How does a protein grip a surface where oily side chains sit right beside charged ones? Covering the oily groups is favorable, but any charge stripped of its water needs a new partner. A largely helical site on a DNA binding HTH domain-containing protein from Aliivibrio fischeri poses this problem, here to a nanobody of 119 residues.

Target sequence: MKIISNELKKHIKDYLVAHQTDPMLIVDMKWVMRATKSILIDELLMHTRGNQTKAARIAGINRGTLRSIYSNTTDES

Starting nanobody: QVQLQESGGGLVQAGGSLRLSCAASGITIKGAPLAWYRQTPGKQRERIAIIYTLGTLMYVDSVKGRFTISRDDAKNTMYLQMNSLIPEDTAVYYCNLFRVRDGTGEEFWGRGTQVTVSS

Modelled complex:
């Protein structure tokens, strides 16, 4: 089952409508995307007990991409 | 030698508060997911709070709004502030650190600290 639901869609829409003229909206969404990716990778690595190949397969990305994200978790990039 | 040591547990009346500490040695806590777990006799250990790598916090519903996880990187210590305690919070509390090194997952646990909440 996909994790898309009417509740998630409504929450996102309500947030975007409430902030549609806020100059910080783009910055906020970039942070949300970065945080979501980091949480997913942290959880997948804990789930696979550090098996990066299996974690990457579940995430649908190559292992090099996953390793780069986890090994270079700095604020500056 | 990596060690995680919990402190701050004990007996408290319902409605009271406790602050648990978890001091790390032999490993830095900065940059790793950090978590608190608890376990009651006969049940599996459950994760109740986590700080993810980028600092996002998540809690299970049963403690949300009452417990706060935090860390102090300078002291290499993580904390769990527990407010509005109820008897159902009685458990052994464990701190947990997970890291990946050279493609291998390493998970570290403290020895645990007992929290007992009396009615």
């Amino acid at each position: 089952m996909k994790i898309i639901s009417n509740e998630l869609k409504k929450h996102i829409k309500d947030y975007l409508v409430a902030h549609q003229t806020d100059p910080m909206l783009i910055v906020d969404m970039k942070w949300v995307m970065r945080a979501t990716k980091s949480i997913l990778i942290d959880e997948l690595l804990m789930h696979t007990r550090g098996n990066q190949t299996k974690a990457a397969r579940i995430a649908g990305i190559n292992r090099g991409t996953l390793r780069s994200i986890y090994s270079n978790t700095t604020d500056e990039s | 030698q990596v060690q995680l040591q919990e402190s701050g547990g004990g007996l408290v009346q319902a409605g009271g508060s406790l602050r648990l500490s978890c001091a790390a040695s032999g490993i830095t806590i900065k940059g790793a997911p950090l978590a608190w777990y608890r376990q009651t006799p006969g049940k599996q250990r459950e994760r109740i709070a986590i700080i993810y790598t980028l600092g996002t916090l998540m809690y299970v519903d049963s403690v949300k709004g009452r417990f706060t996880i935090s860390r102090d990187d300078a002291k290499n210590t993580m904390y769990l502030q527990m407010n509005s305690l109820i008897p159902e919070d009685t458990a052994v509390y464990y701190c947990n650190l997970f890291r990946v090194r050279d493609g291998t997952g390493e998970e570290f646990w403290g020895r645990g600290t007992q929290v007992t909440v009396s009615s």

All structures and effects here come from a prediction model rather than measurement, and real binding may differ. Numbering runs sequentially along each chain, without an antibody scheme. Target residues are always marked as such, and all others are the binder's.

At the start, Pro33 in CDR1, Ile50 in CDR2 and Phe98 in CDR3 gather around target Met46. Tyr52 and Thr53 in CDR2 hydrogen-bond to target Glu43 and Asp42, respectively. Each step alters the parent sequence, meaning the best design so far, and is judged against it.

Problem: With Thr53→Ile and Thr104→Val, is predicted binding stronger or weaker?

Solution: Weaker, so the parent sequence stays. Thr53 hydrogen-bonds to target Asp42, while Thr104 has no lasting contact. The variant cannot be placed reliably on the target. Losing the hydroxyl at 53 is a plausible cause, though the substitutions are not tested separately.

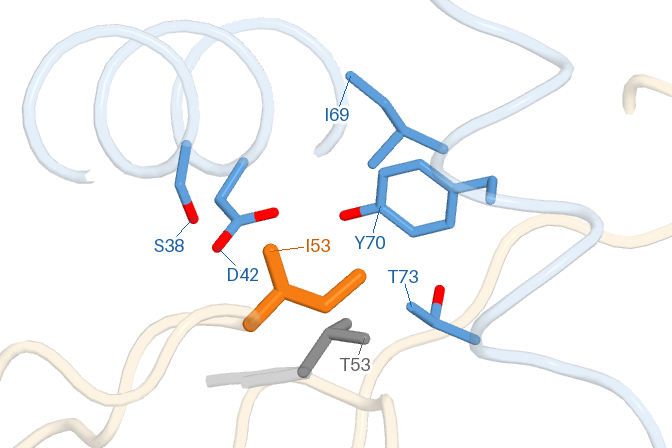
Thr53→Ile near target Asp42 and Thr73, with the old side chain gray, the new one orange and target residues blue. Here and below, any dashes link polar atoms that lie close in one sampled model; the discussion ignores those that don't recur across predictions.

Problem: Do Pro33→Met and Glu107→Asp strengthen the binder's modelled hold?

Solution: Yes, and both enter the parent sequence. Like proline, Met33 rests against target Asp42 and Met46, and position 107 stays out of steady contact. Thr53 gains a hydrogen bond to target Thr73 and Val100 reaches target Gly50, perhaps outweighing the backbone bond lost between Gly105 and target Arg49.

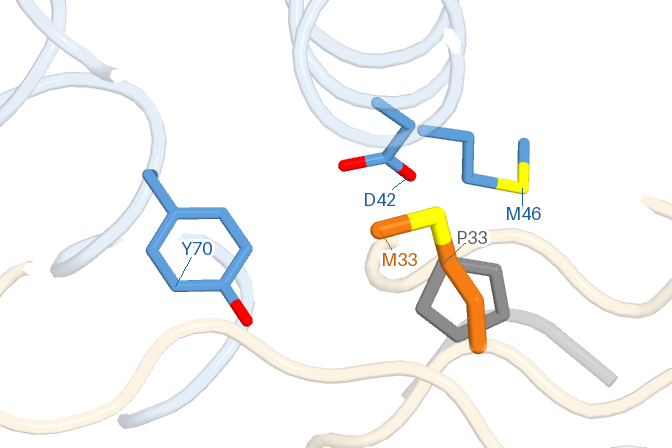
Pro33→Met beside target Asp42, Met46 and Tyr70.

Problem: Are Lys30→Ser and Met33→Tyr likely to strengthen binding?

Solution: No, predicted binding is far weaker. Lys30 only grazes target Ser77, whereas Met33 sits against target Asp42 and Met46. No dependable arrangement emerges for the variant, so a poor fit for tyrosine is only a guess.

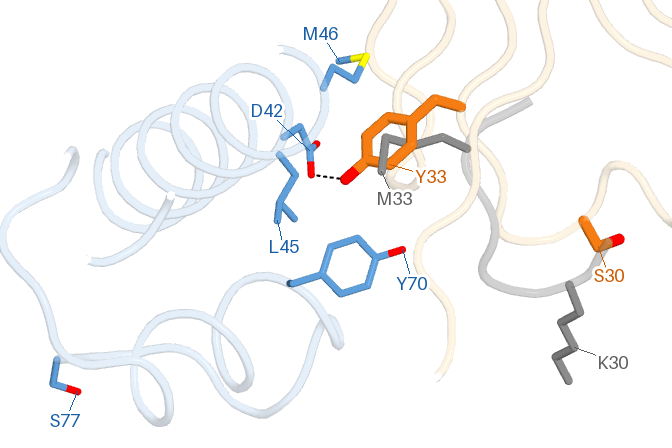
Met33→Tyr and Lys30→Ser with target Asp42, Met46 and Ser77.

Problem: Should the pairing of Tyr52→Ala and Gly105→Asn be avoided?

Solution: Yes, computed binding drops sharply, and the binder's placement becomes uncertain. Tyr52 lies across target Ile39, Asp42 and Glu43, while Gly105 just brushes target Arg49 and Gly50. Alanine supplies neither ring nor hydroxyl, which probably matters, although asparagine may also disturb CDR3.

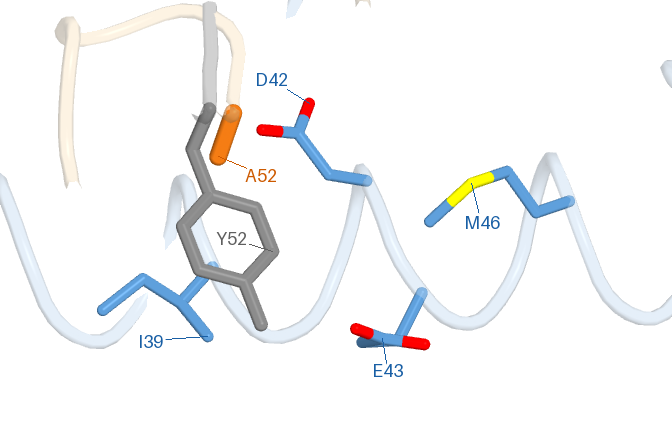
Tyr52→Ala near target Ile39, Asp42 and Glu43.

Problem: Does Thr53→Ser affect how the binder binds?

Solution: It seems to: predicted binding weakens. Serine keeps the hydrogen bonds to target Asp42 and Thr73 and even adds one to target Ser38, but gives up the packing against target Asp42, Thr73 and Thr74. Threonine's methyl group appears to be worth more than the extra bond.

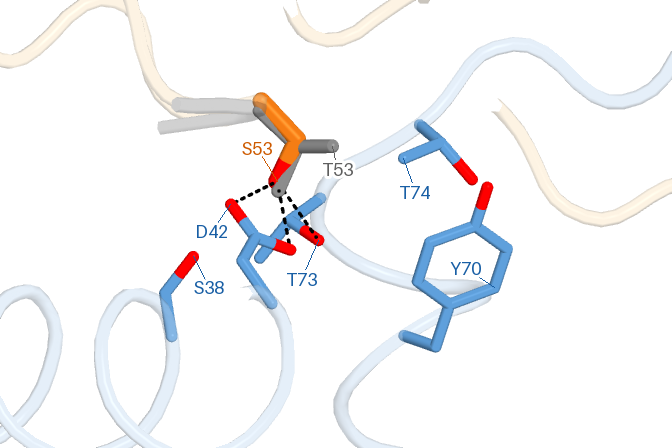
Thr53→Ser among target Ser38, Asp42, Thr73 and Thr74.

Problem: Which word fits the modelled binding after Met33→Phe and Phe98→Leu, stronger or weaker?

Solution: Neither; it is about equal, and the parent sequence stands. Phe33 adds contact with target Leu45 and Tyr70, while Leu98 trades target Leu45 for target Gly50. One ring may be compensating for the other. Elsewhere, new hydrogen bonds form to target Arg49 and Tyr70, but Thr53 lets go of target Thr73.

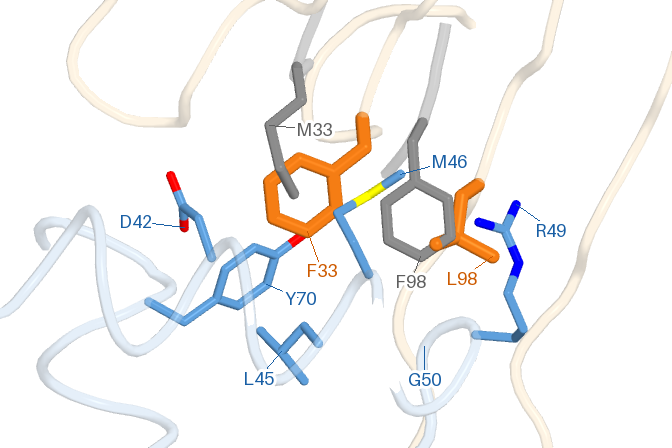
Phe98→Leu and Met33→Phe around target Leu45, Met46 and Arg49.

Problem: Do Ile50→Thr and Arg99→Ser tighten the predicted grip?

Solution: No, it becomes much weaker. Ile50 touches target Met46, a contact the smaller, more polar threonine loses. Position 99 gives up only a glancing touch on target Tyr70, and Thr53 parts from target Thr73 and Thr74. Uncovering the methionine is probably part of the cost.

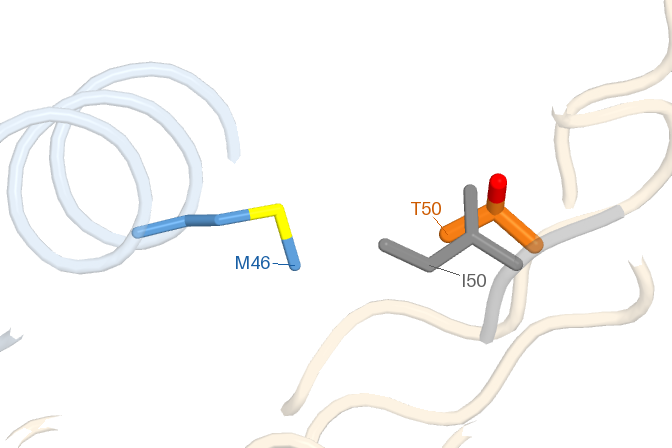
Ile50→Thr next to target Met46.

Problem: Is stronger binding likely from Gly31→Leu with Met33→Tyr?

Solution: No, it is predicted to be far weaker, with no trustworthy bound structure. Gly31 skims target Tyr70 and Thr74, where leucine may lack room. Tyrosine again replaces the methionine beside target Asp42 and Met46, which makes it a suspect, though neither pairing isolates it.

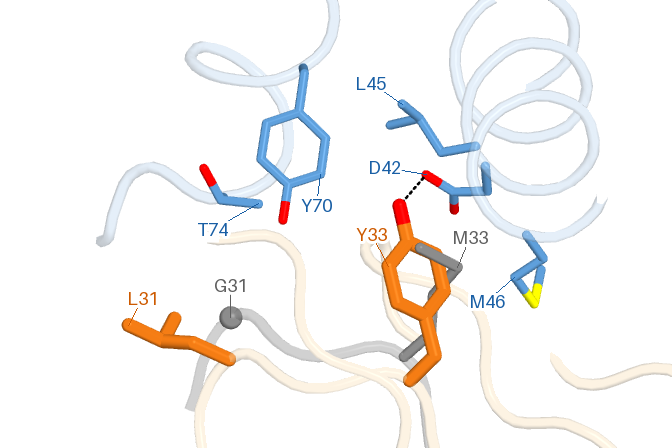
Met33→Tyr and Gly31→Leu with target Met46, Tyr70 and Thr74.

Problem: Should Phe98→Arg be avoided?

Solution: Yes, expected binding falls steeply. Phe98 nestles against target Leu45, Met46 and Arg49, and the variant finds no convincing position. Arginine would bring a positive charge to an oily patch beside another positive charge, a likely mismatch.

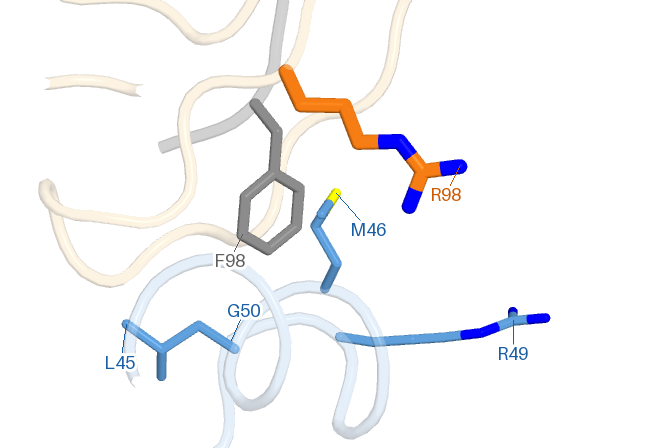
Phe98→Arg facing target Leu45, Met46 and Arg49.

Problem: Do Met33→Asp and Tyr52→Arg make a difference to binding?

Solution: They seem to: computed binding weakens greatly, and the new contacts cannot be read with confidence. Aspartate would put a negative charge beside target Asp42. Arginine might look suited to target Glu43, but it removes the ring covering target Ile39. Either could be responsible.

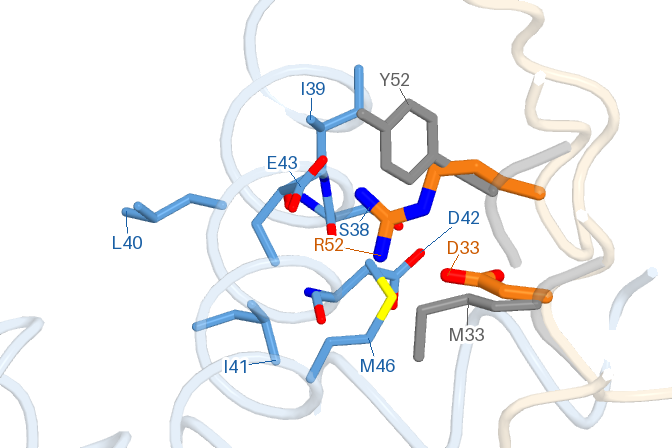
Tyr52→Arg and Met33→Asp, overlaid on the parent's pose, near target Ile39, Asp42 and Glu43.

Problem: Is the Leu54→Ile variant's predicted binding stronger or weaker?

Solution: Stronger, and it becomes the parent sequence. This CDR2 residue keeps its contacts with target Arg34, Ala35, Ser38 and Thr73 and now reaches target Trp31, although Thr56 leaves target Ile39. The side chains are isomers, so the gain probably comes from shape, with isoleucine branching closer to the backbone.

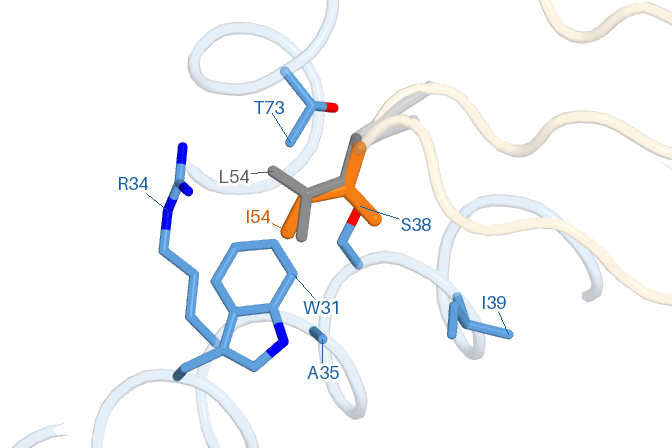
Leu54→Ile alongside target Trp31, Arg34, Ala35 and Ser38.

Problem: Does Phe98→Trp strengthen the modelled hold on the target?

Solution: No, it gets far weaker. Tryptophan keeps target Met46 and Arg49 but loses target Leu45, and Thr53 loses its hydrogen bond to target Thr73. CDR3 gains polar contacts, including a salt bridge from Asp102 to target Arg67. The larger ring may shift the binder into a poorer overall fit.

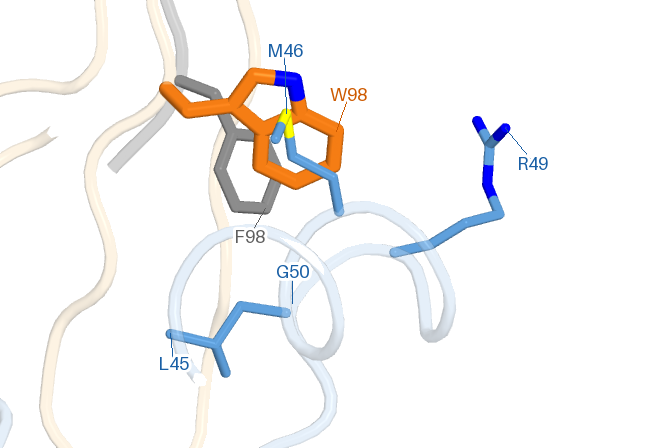
Phe98→Trp beside target Leu45, Met46 and Arg49.

Problem: Are Met33→Lys and Val100→Met likely to improve binding?

Solution: No, the prediction is much weaker, even though Lys33 forms a salt bridge with target Asp42. In CDR3, Met100 keeps valine's neighbors but loses the backbone hydrogen bond to target Tyr70. That loss, or the cost of taking lysine out of water, may outweigh the new ion pair.

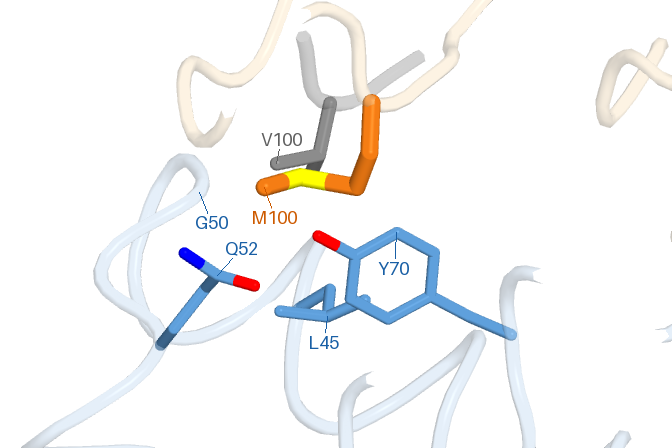
Val100→Met among target Leu45, Gly50, Gln52 and Tyr70.

Problem: Should Met33→Thr with Met58→Ser be avoided?

Solution: No, the pair boosts predicted binding and joins the parent sequence. Thr33 keeps target Met46 but no longer presses on target Asp42. Position 58, in CDR2, has no stable contact before or after. The contacts do not explain this gain.

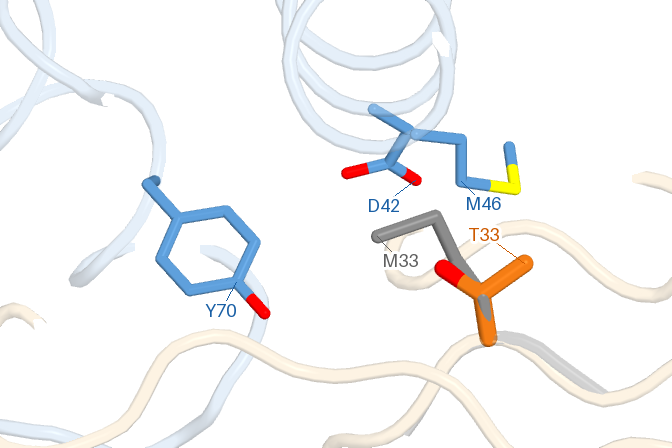
Met33→Thr near target Asp42, Met46 and Tyr70.

Problem: Do Tyr52→Leu and Val100→Ile affect binding?

Solution: Apparently so: modelled binding is far weaker, and the binder has no clear seat. Leucine cannot reproduce tyrosine's hydrogen bond to target Glu43. Isoleucine may also crowd the space valine occupies among target Leu45, Gly50, Gln52 and Tyr70.

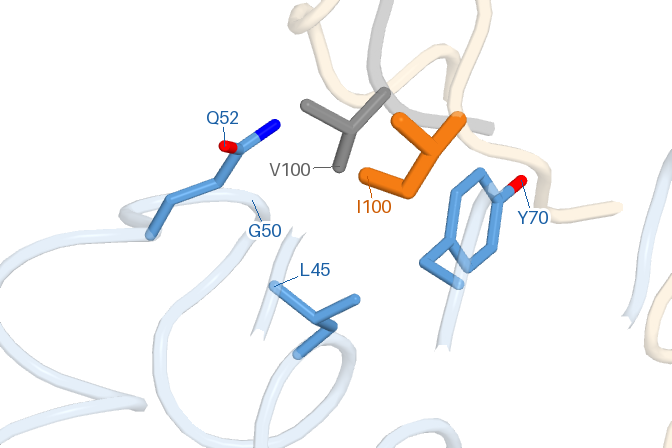
Val100→Ile with target Leu45, Gln52 and Tyr70.

Problem: Stronger or weaker: what is predicted for Tyr52→Phe with Thr53→Ser?

Solution: Weaker. Phe52 preserves the ring's packing but lacks the hydrogen bond to target Glu43. Ser53 bonds to target Ser38 and Asp42 while losing target Thr73 and Thr74. Serine alone is unfavorable in an earlier parent sequence, so the value of tyrosine's hydroxyl remains unclear.

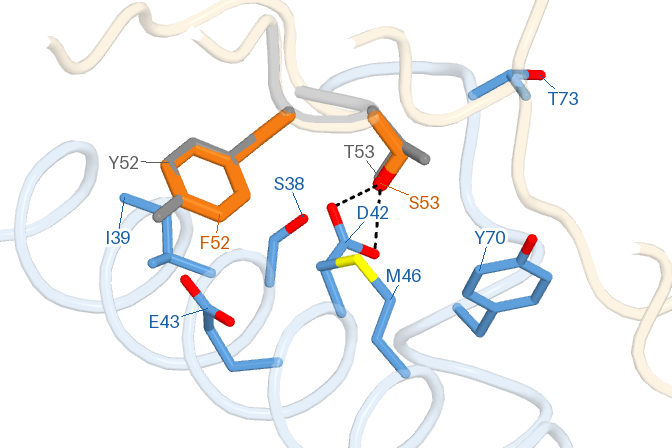
Thr53→Ser and Tyr52→Phe near target Ser38, Asp42 and Glu43.

Problem: Do Ile54→Asn and Phe98→Lys strengthen the computed hold?

Solution: No, it weakens drastically, leaving no reliable complex to inspect. Ile54 covers target Trp31 and Ala35, and Phe98 covers target Leu45 and Met46. Both substitutions offer polar groups to nonpolar surfaces, and lysine may repeat arginine's charge problem near target Arg49.

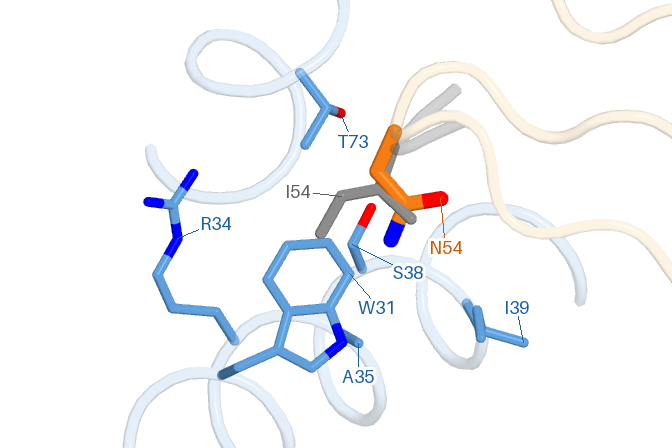
Ile54→Asn, overlaid on the parent's pose, beside target Trp31, Ala35 and Ser38.

Problem: Is binding likely to benefit from Thr33→Ser and Thr53→Asn?

Solution: No, it is expected to be far weaker. Ser33 exchanges contact with target Met46 for a hydrogen bond to target Asp42. Asn53 keeps its packing and backbone bond but loses the side-chain hydrogen bonds to target Asp42 and Thr73. Each replacement seems to preserve only part of what threonine offers.

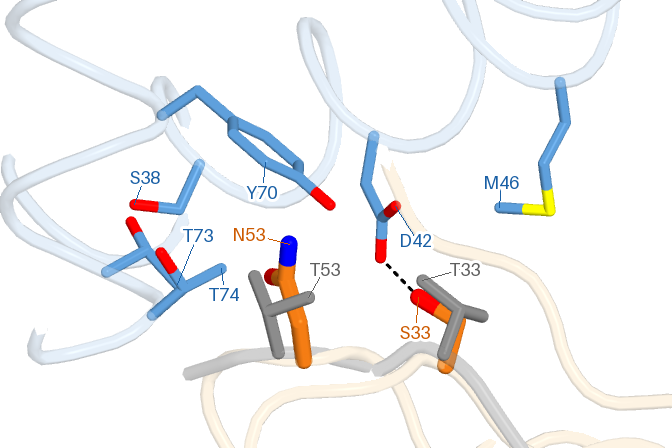
Thr53→Asn and Thr33→Ser around target Asp42, Met46 and Thr73.

Problem: Is Tyr52→Ile a substitution to avoid?

Solution: Yes, predicted binding drops heavily, and the variant's position is unresolved. Tyrosine spans target Ile39, Asp42 and Glu43 and hydrogen-bonds to the last. Since this substitution comes alone, it suggests that being hydrophobic is not enough at 52.

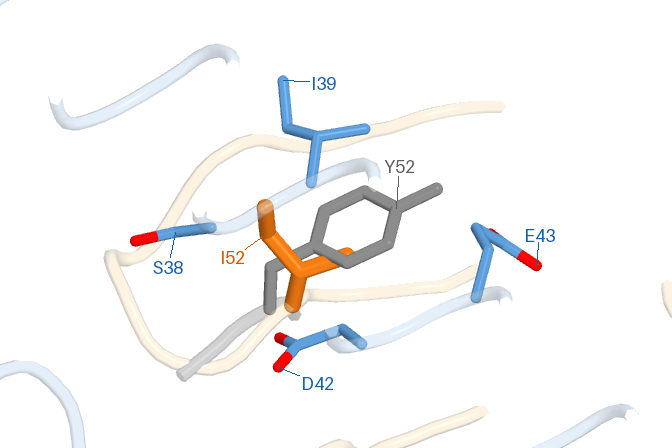
Tyr52→Ile facing target Ile39, Asp42 and Glu43.

The best design carries Pro33→Thr (by way of methionine), Leu54→Ile, Met58→Ser and Glu107→Asp. It is predicted to bind far better than the start, with a confidently modelled interface.

Final sequence: QVQLQESGGGLVQAGGSLRLSCAASGITIKGATLAWYRQTPGKQRERIAIIYTIGTLSYVDSVKGRFTISRDDAKNTMYLQMNSLIPEDTAVYYCNLFRVRDGTGEDFWGRGTQVTVSS

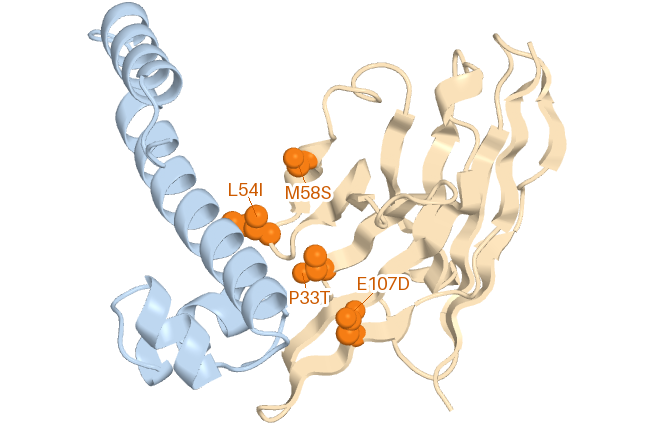
The whole final complex, with the target pale blue, the binder pale orange and side chains that differ from the start as orange spheres.

The predictions favor a binder that meets the target's acids with side chains able to pack and hydrogen-bond at once. Tyr52 does this at target Glu43, supported by a salt bridge from framework Arg47, and Thr53 does it at target Asp42 and Thr73.

Around them, the predictions favor closely fitted nonpolar contacts: Ile54 against target Trp31 and Ala35, Ile50 and Thr33 against target Met46, Phe98 across target Leu45, Met46 and Arg49, and Val100 beside target Tyr70. Position 33 accepts several uncharged side chains, though the evidence there, as at 50 and 100, comes only from paired substitutions.

They argue against removing the ring at 52, trimming the methyl at 53, and putting a positive charge or a larger ring at 98. An added hydrogen bond or salt bridge is a poor reason to accept a substitution that costs the packing already in place.